# Shaping a nanobody against a HicB-like antitoxin

The target was a bacterial protein containing a HicB-like antitoxin domain, of the kind found in toxin-antitoxin systems. The site lay across two neighbouring surfaces: a set of largely polar strands, and a helical stretch mixing acidic and hydrophobic side chains.

Target sequence: MKRAYPIIIKEEEGDYYVRIPDFNISTQGTDVADAIAMARDAIGLVGIDMQDDKKELPEPYSIKEESEEGDILTLVDVDFTEYRKKNDNRAVKKNLTIPSWLNEEANRAGVNFSRLLQEALMEHLNLR

Starting nanobody: EVQLVESGGGVVQPGRSLRLSCAASGFVFRVYVMHWVRQAPGKGLEWIGNIYSGGHTHYNPSLKSLVTISRDDSTNTLYLQMNSLRAEDTAIYYCARGTGFSSLEGLDYWGKGTLVTVSS

Computed backbone of the complex, before any changes:
Amino acid sequence: MKRAYPIIIKEEEGDYYVRIPDFNISTQGTDVADAIAMARDAIGLVGIDMQDDKKELPEPYSIKEESEEGDILTLVDVDFTEYRKKNDNRAVKKNLTIPSWLNEEANRAGVNFSRLLQEALMEHLNLR
Amino acid sequence: EVQLVESGGGVVQPGRSLRLSCAASGFVFRVYVMHWVRQAPGKGLEWIGNIYSGGHTHYNPSLKSLVTISRDDSTNTLYLQMNSLRAEDTAIYYCARGTGFSSLEGLDYWGKGTLVTVSS
């Protein structure tokens, strides 16, 4: 699900501070492009946290906030489905069975089972 | 829900250093601006400084040489390092979550504070 949210960027002394009114959060970046990227990251993370808590996402422009002269006003698009896929770092435990001889060979070779499984899944699902 | 728990306060001798911690839970810590604020006995709130999600810090000019704010997003912990403590640094120290542009405006959740007493 994809939405576009307004953000307000204020430049002060070479730093770029961001307000995201609908989510009532703030972030910052080193330039305008970085500020937009940081805002997208913040919206994505807070949004999936809200969804995990069974809360509805705020509608764009749900909170009115005034900007000041010189502020940069823009929209940032966020794909919450894609963001969730890329940024869900939670590990889950899976119980698996493999032949004993293979387990012995893998252990002898020093295989990291978790890493190898993740790589194989990513390749199978075309998620590189 | 949102919780901020300060620790590391106590009695310390003048001239010593002290590091306070603030453990955060119930929200996505790494995308929020975090603040330290203190209140000396019988006085108003004094803003110490903040730290943005990217690590940029701002400090109260009167305290800038005495304090350092840092964060560890992997443990959801905010830190305040205070050096060369003086009796006037005796206060309750609060961590707070920020949502606005200004130093004290938009602090929506506060910890209960940790008492620091600088005394011989």
């Amino acid at each position: 699900m994809k939405r576009a949210y307004p953000i307000i960027i204020k430049e002060e002394e070479g730093d770029y501070y961001v307000r995201i009114p609908d989510f009532n959060i703030s972030t910052q970046g080193t330039d305008v492009a970085d500020a937009i990227a940081m805002a997208r990251d913040a919206i994505g993370l807070v949004g999936i946290d809200m969804q995990d808590d069974k809360k509805e996402l705020p509608e764009p422009y749900s909170i009115k906030e005034e900007s000041e002269e010189g502020d940069i006003l823009t929209l940032v698009d966020v794909d919450f489905t894609e963001y969730r896929k890329k940024n869900d770092n939670r590990a889950v435990k899976k119980n698996l069975t493999i032949p004993s001889w293979l387990n012995e060979e893998a252990n002898r070779a020093g295989v990291n089972f978790s890493r190898l499984l993740q790589e194989a899944l990513m390749e199978h699902l075309n998620l590189r | 829900e949102v919780q901020l728990v300060e620790s590391g306060g106590g009695v310390v001798q003048p001239g010593r250093s002290l590091r306070l911690s603030c453990a955060a839970s119930g929200f996505v810590f790494r995308v929020y601006v975090m603040h330290w604020v203190r209140q000396a006995p019988g006085k108003g709130l004094e803003w110490i400084g903040n730290i943005y999600s990217g690590g940029h810090t701002h400090y109260n000019p009167s305290l800038k040489s005495l304090v350092t704010i840092s964060r560890d997003d992997s443990t959801n912990t905010l830190y305040l390092q205070m050096n060369s403590l003086r009796a006037e640094d005796t206060a309750i120290y609060y961590c707070a979550r920020g949502t606005g542009f200004s130093s004290l405006e938009g602090l929506d959740y506060w910890g209960k504070g940790t008492l620091v007493t600088v005394s011989s």

Residues are numbered sequentially along each chain, not by an antibody scheme. Every complex here was a computed model, and every binding outcome a prediction drawn from such models rather than a measurement. Each design was made from, and compared with, the best one so far, called the incumbent.

## CDR3 at the strands and CDR1 at the helix

The first replacement, G100K, changed a CDR3 glycine that only grazed the target's Arg19 and Ser26. The design was predicted to bind more weakly than the starting nanobody. It had no reliable pose, so any explanation is tentative, but a lysine beside Arg19 may have met charge repulsion.

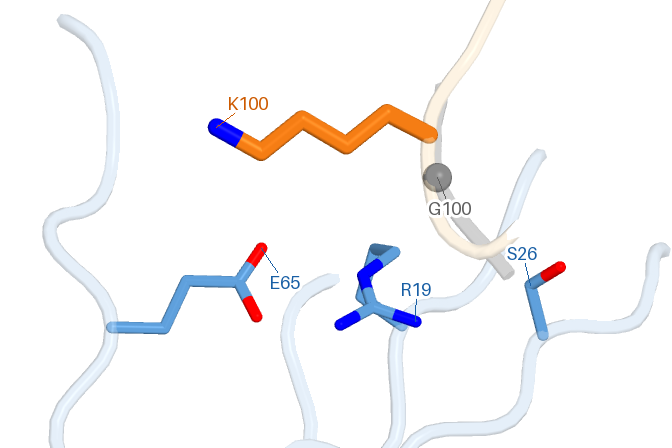
G100K near target Arg19 and Ser26, with the old side chain in gray, the new one in orange and target residues in blue. These views use one predicted model apiece and draw its polar contacts as dashes; only those that persist from model to model count as bonds in the text.

In CDR1, V31W enlarged a valine that rested on Ala42 and Leu45 of the target helix. Predicted binding weakened, and the nanobody could not be placed with confidence. Tryptophan was probably too bulky for the space.

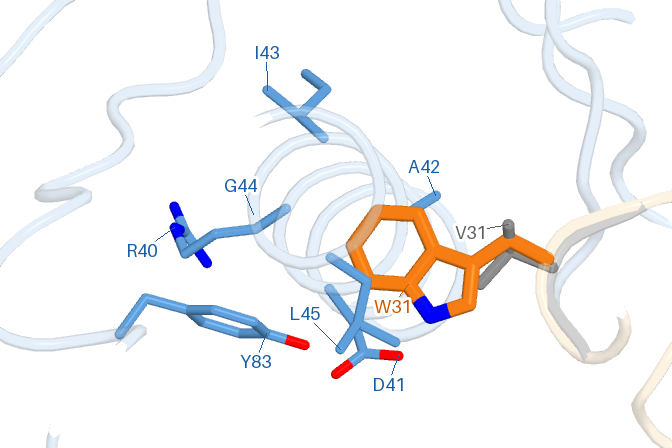
V31W laid onto the earlier design's pose, with target residues including Asp41, Ala42 and Leu45.

Next door, R30Y replaced an arginine that formed a salt bridge with the target's Asp41 and leaned on Leu45. This design was also expected to bind more weakly. Its new contacts were uncertain, but a neutral tyrosine cannot keep the charge pair, which plausibly explained the loss.

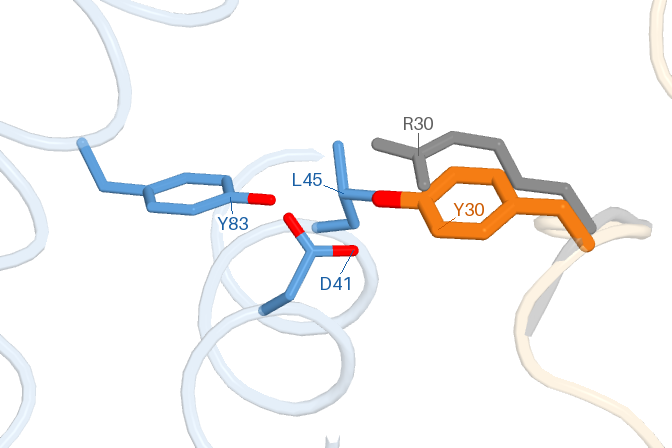
R30Y overlaid on the earlier design's pose, beside target Asp41, Leu45 and Tyr83.

## The middle of the strand surface

The binder's Tyr52, in CDR2, lay across the target's Tyr17, Thr27 and Gln28, and Y52K exchanged its ring for a flexible, charged chain. The model predicted weaker binding and gave no dependable pose. Lysine likely could not cover the strands as a flat ring did.

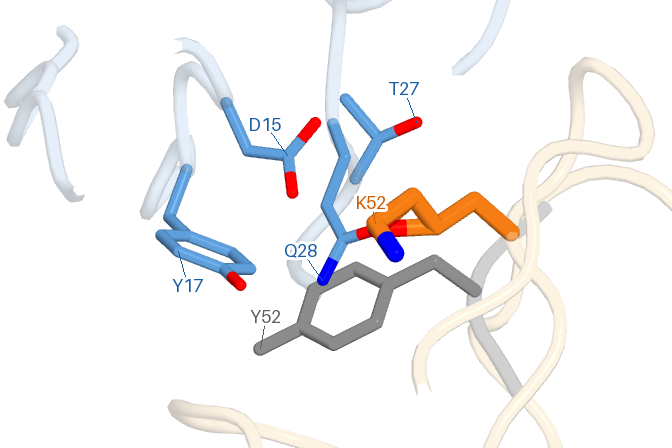
Y52K with target Asp15, Tyr17, Thr27 and Gln28.

T99I altered a CDR3 threonine that touched the target's Asn24 and made backbone hydrogen bonds to Arg19 and Ser26. Binding was computed to be weaker, with the arrangement of the complex left unclear. Isoleucine keeps threonine's branching but is larger and lacks the hydroxyl, perhaps a poor match for these polar neighbours.

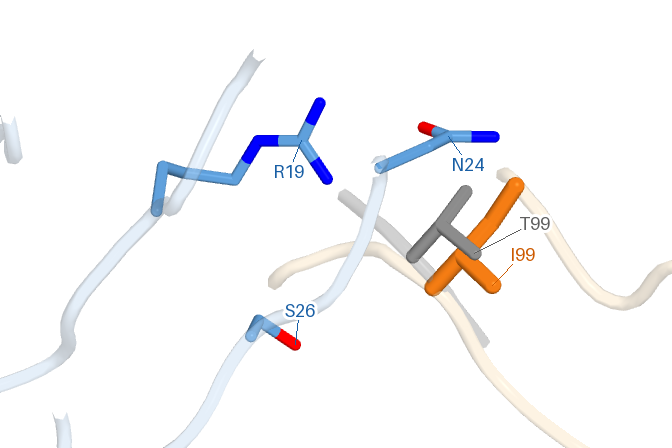
T99I beside target Arg19, Asn24 and Ser26.

V28D/Y52F changed two binder positions: Val28, which sat against the target's Leu45 and Asp49, and Tyr52 on the strands. The pair was predicted to bind far more weakly, and no trustworthy pose emerged. An aspartate near Asp49 could have been repelled, or the tyrosine hydroxyl could have mattered, but neither replacement was tried alone.

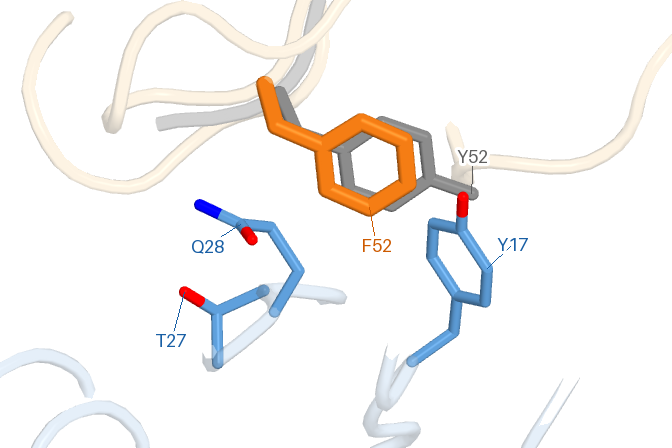
Y52F laid onto the earlier design's pose, facing target Tyr17, Thr27 and Gln28.

Y52I put a branched aliphatic side chain where the ring had met the target's Tyr17, Thr27 and Gln28. Weaker binding was again the prediction. Although the geometry was unresolved, the result suggested that hydrophobicity alone was not enough here.

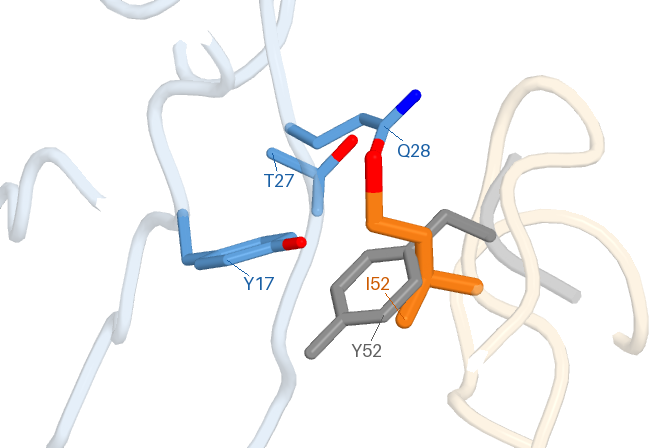
Y52I with target Tyr17, Thr27 and Gln28.

## Around the CDR2 loop

S53P/S102T replaced the binder's Ser53, which hydrogen-bonded to the target's Thr27, and Ser102, which had no lasting target contact. This design was predicted to bind more tightly and became the incumbent, carrying both replacements forward. Pro53 rested against Thr27, while Thr102 still made no consistent contact. Elsewhere, binder Thr99 lost its backbone hydrogen bond to target Arg19, and binder Phe101 left target Lys10. These contacts did not explain the gain. Proline may have stiffened CDR2, though the two replacements were never separated.

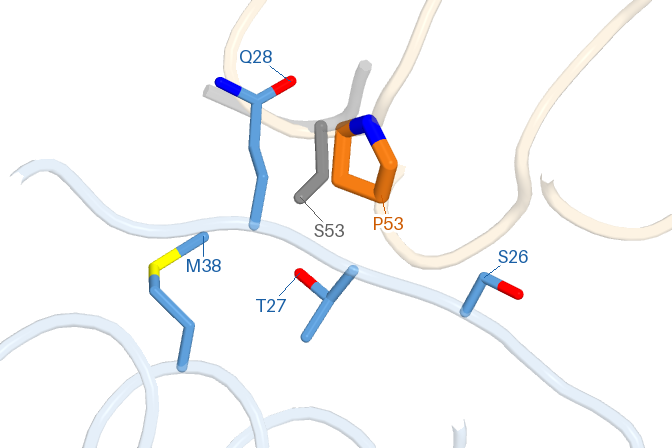
S53P near target Ser26, Thr27, Gln28 and Met38.

Y52P placed another proline beside it, removing the tyrosine that now spanned the target's Tyr17, Ser26, Thr27 and Gln28. Relative to the new incumbent, modelled binding was weaker. Pro52 reached only Gln28, and binder His56 stopped packing against that residue, although binder Thr99 regained its backbone bond to Arg19. Lost coverage of the strands was the likely cost.

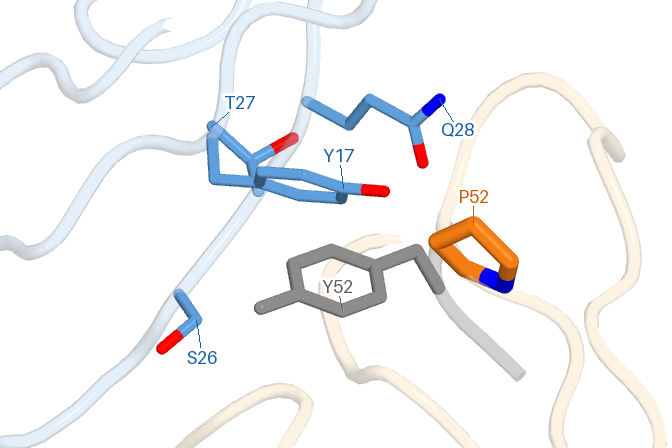
Y52P with target Tyr17, Ser26, Thr27 and Gln28.

H56K changed a CDR2 histidine that touched the target's Asp15 and Gln28 and hydrogen-bonded to the latter. Tighter binding was predicted, and the replacement was kept. Lys56 lay against Asp15, Tyr17 and Gln28 and formed a salt bridge with Asp15. Histidine is mostly uncharged at neutral pH, so lysine's full positive charge probably repaid the lost hydrogen bond.

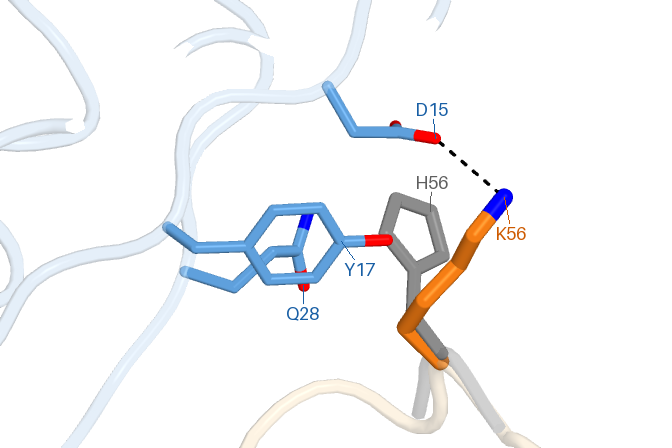
H56K beside target Asp15, Tyr17 and Gln28.

P53S/T99Y restored serine where Pro53 now only brushed the target's Ser26, Thr27, Gln28 and Met38, and enlarged Thr99, which touched target Asn24. The design was expected to bind much more weakly and could not be positioned reliably. A looser CDR2, crowding by the tyrosine, or both may have been responsible.

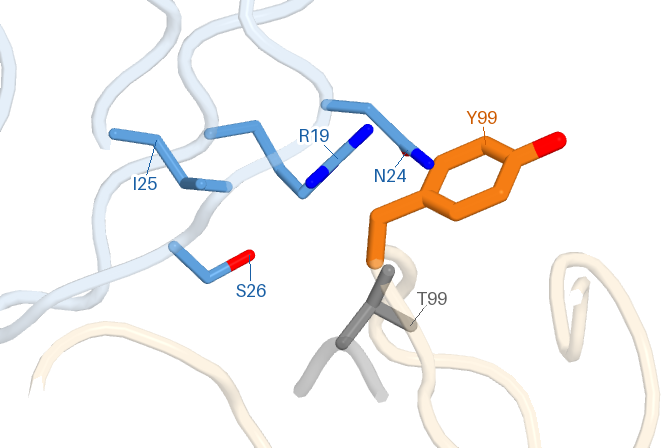
T99Y with target Arg19, Asn24, Ile25 and Ser26.

G54R added a long, positive side chain at a CDR2 glycine that had no stable contact with the target. The result was predicted to bind more tightly and took over as incumbent. Arg54 formed a salt bridge with the target's Asp34 and lay against Met38. Its length apparently let the loop reach the helix, offering charge to the aspartate and a hydrocarbon stem to the methionine.

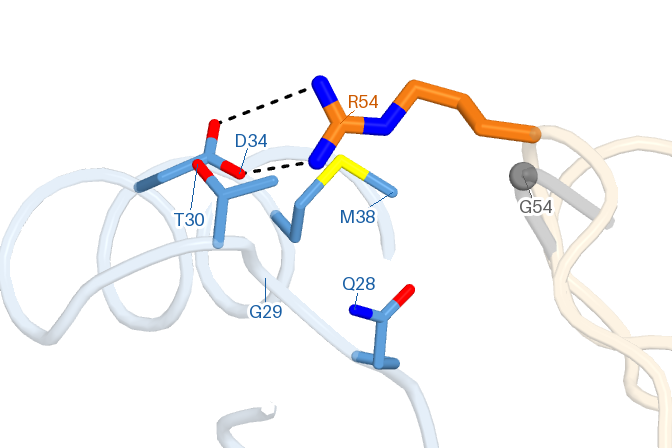
G54R near target Gln28, Thr30, Asp34 and Met38.

## The flanks of the strand surface

In H58W/T99N, the outgoing binder residues were His58, which packed against and hydrogen-bonded to the target's Tyr17, and Thr99, beside target Asn24. Computed binding weakened. Trp58 kept both interactions with Tyr17, while Asn99 still touched Asn24, added a hydrogen bond to it, and made backbone bonds to Arg19 and Ser26. However, binder Lys56 lost its packing against Asp15, and binder Gly100 its backbone bond to Ser26. The new bonds may have come at their neighbours' expense, with neither replacement identifiable as the cause.

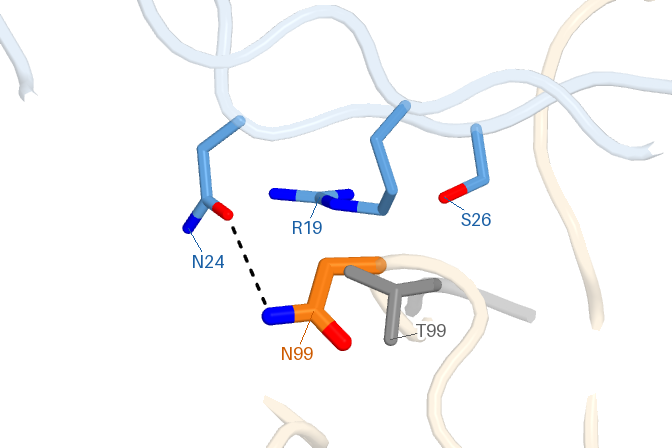
T99N beside target Arg19, Asn24 and Ser26.

Y32A cut back a CDR1 tyrosine that touched both the target's strand residue Ile25 and its helix residue Val46. The design was predicted to bind more weakly. Ala32 made no persistent contact, and binder Tyr52 drew away from target Ser26, whose backbone bond passed from binder Gly100 to Thr99. Binder Arg30 gained contact with Leu45, but this apparently did not make up for the missing ring's hydrophobic packing.

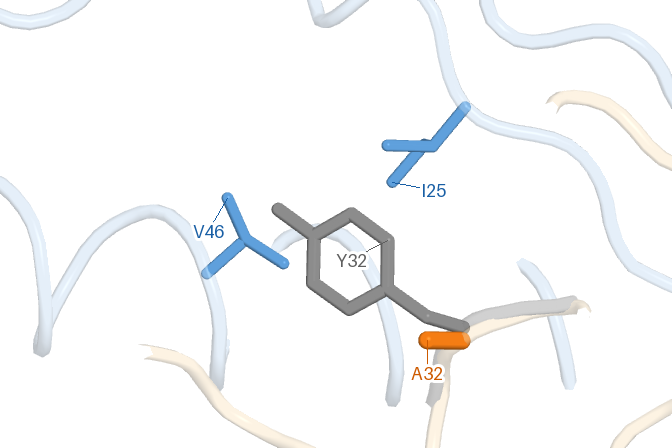
Y32A with target Ile25 and Val46.

## The helix face and the adjoining strands

V31F put an aromatic ring in place of the valine resting on the target's Ala42 and Leu45. Predicted binding was far weaker. Phe31 kept both contacts and added Asp41, but binder Val28 lost its hold on Leu45. Together with the tryptophan result, this suggested that a large side chain here disturbed the fit of CDR1, even while touching more of the target.

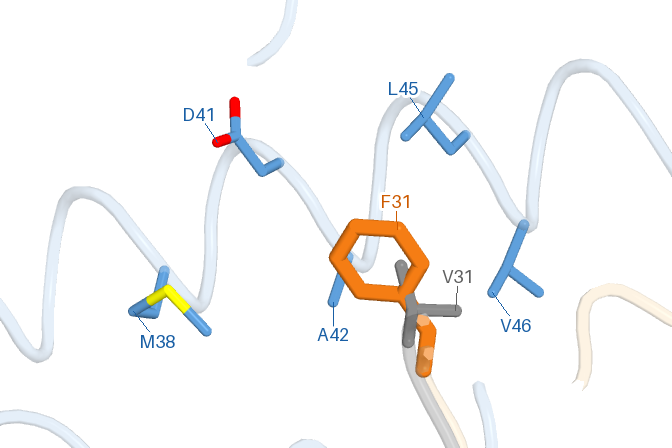
V31F among target Met38, Asp41, Ala42, Leu45 and Val46.

R30Y was then tried on the current incumbent, where the arginine still paired with the target's Asp41. As before, the design was expected to bind more weakly. This time the tyrosine could be placed, lying against Leu45, and that hydrophobic contact seemed a poor trade for the salt bridge.

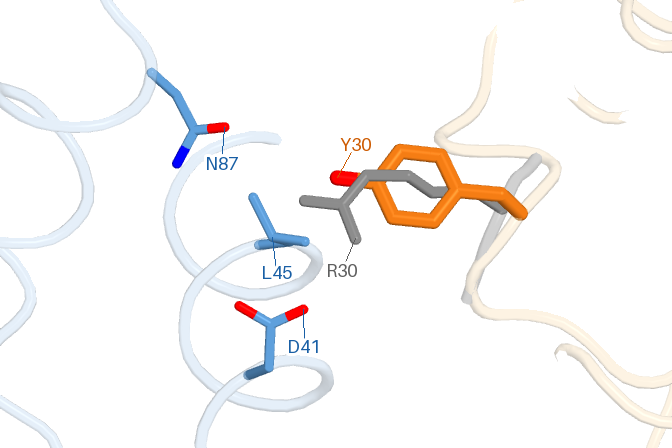
R30Y near target Asp41, Leu45 and Asn87.

Y52E introduced an acid in place of the ring covering the target's Tyr17, Ser26, Thr27 and Gln28. The model predicted much weaker binding. Glu52 touched only Gln28, and the nanobody shifted. Binder Arg30 lost its salt bridge, Tyr32 left target Val46, and Val33 left target Ser26, while binder Arg30, Pro53 and Thr99 picked up other contacts. Removing the ring and adding negative charge to an already acidic site probably unsettled the whole interface.

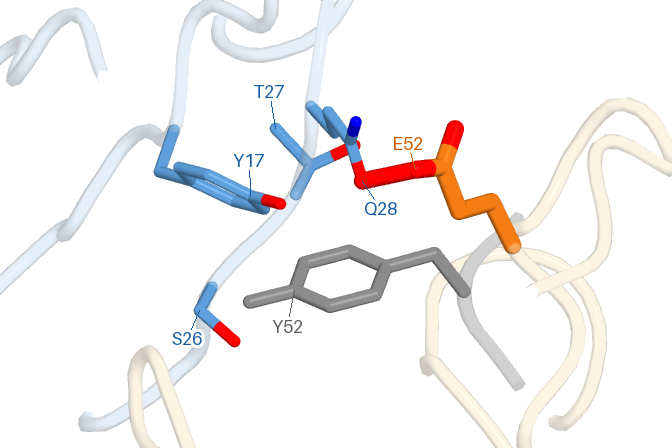
Y52E with target Tyr17, Ser26, Thr27 and Gln28.

## The whole interface

The best design carried S53P/G54R/H56K/S102T. It was predicted to bind far more tightly than the starting nanobody, and its interface was modelled with confidence.

Final nanobody: EVQLVESGGGVVQPGRSLRLSCAASGFVFRVYVMHWVRQAPGKGLEWIGNIYPRGKTHYNPSLKSLVTISRDDSTNTLYLQMNSLRAEDTAIYYCARGTGFTSLEGLDYWGKGTLVTVSS

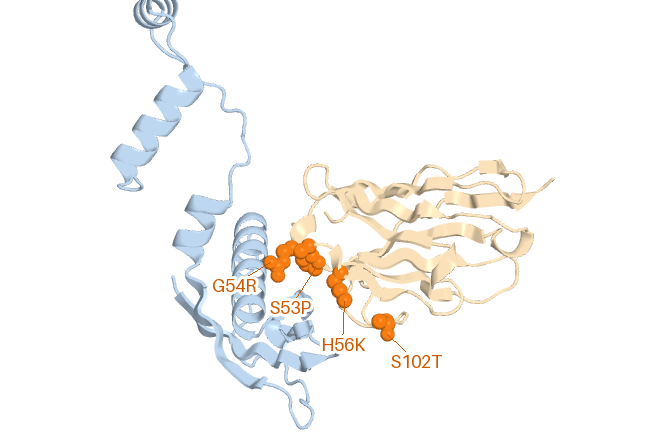
The final complex, with the target in pale blue, the binder in pale orange and the side chains that differ from the start as orange spheres.

The predictions favored a binder that met the target's acids with long, positive side chains: Arg30 at Asp41, Arg54 at Asp34 and Lys56 at Asp15. On the helix, the binder's compact Val28 and Val31 sat against Leu45, while the ring of Tyr32 spanned Ile25 and Val46. On the strands, binder Tyr52 supplied broad aromatic coverage, supported by His58 at Tyr17, Val33 and Gly100 at Ser26, and the small, polar Thr99 at Asn24. Pro53 and Thr102 were favored as a pair.

The predictions argued against bulky rings at binder position 31, removing the ring at 32 or 52, giving up the charge at 30, and placing isoleucine at 99 or lysine at 100. Both designs that added an acid were predicted to bind far more weakly, although each also altered Tyr52. Overall, they favored keeping the existing packing and adding positive charge where it could reach one of the target's aspartates.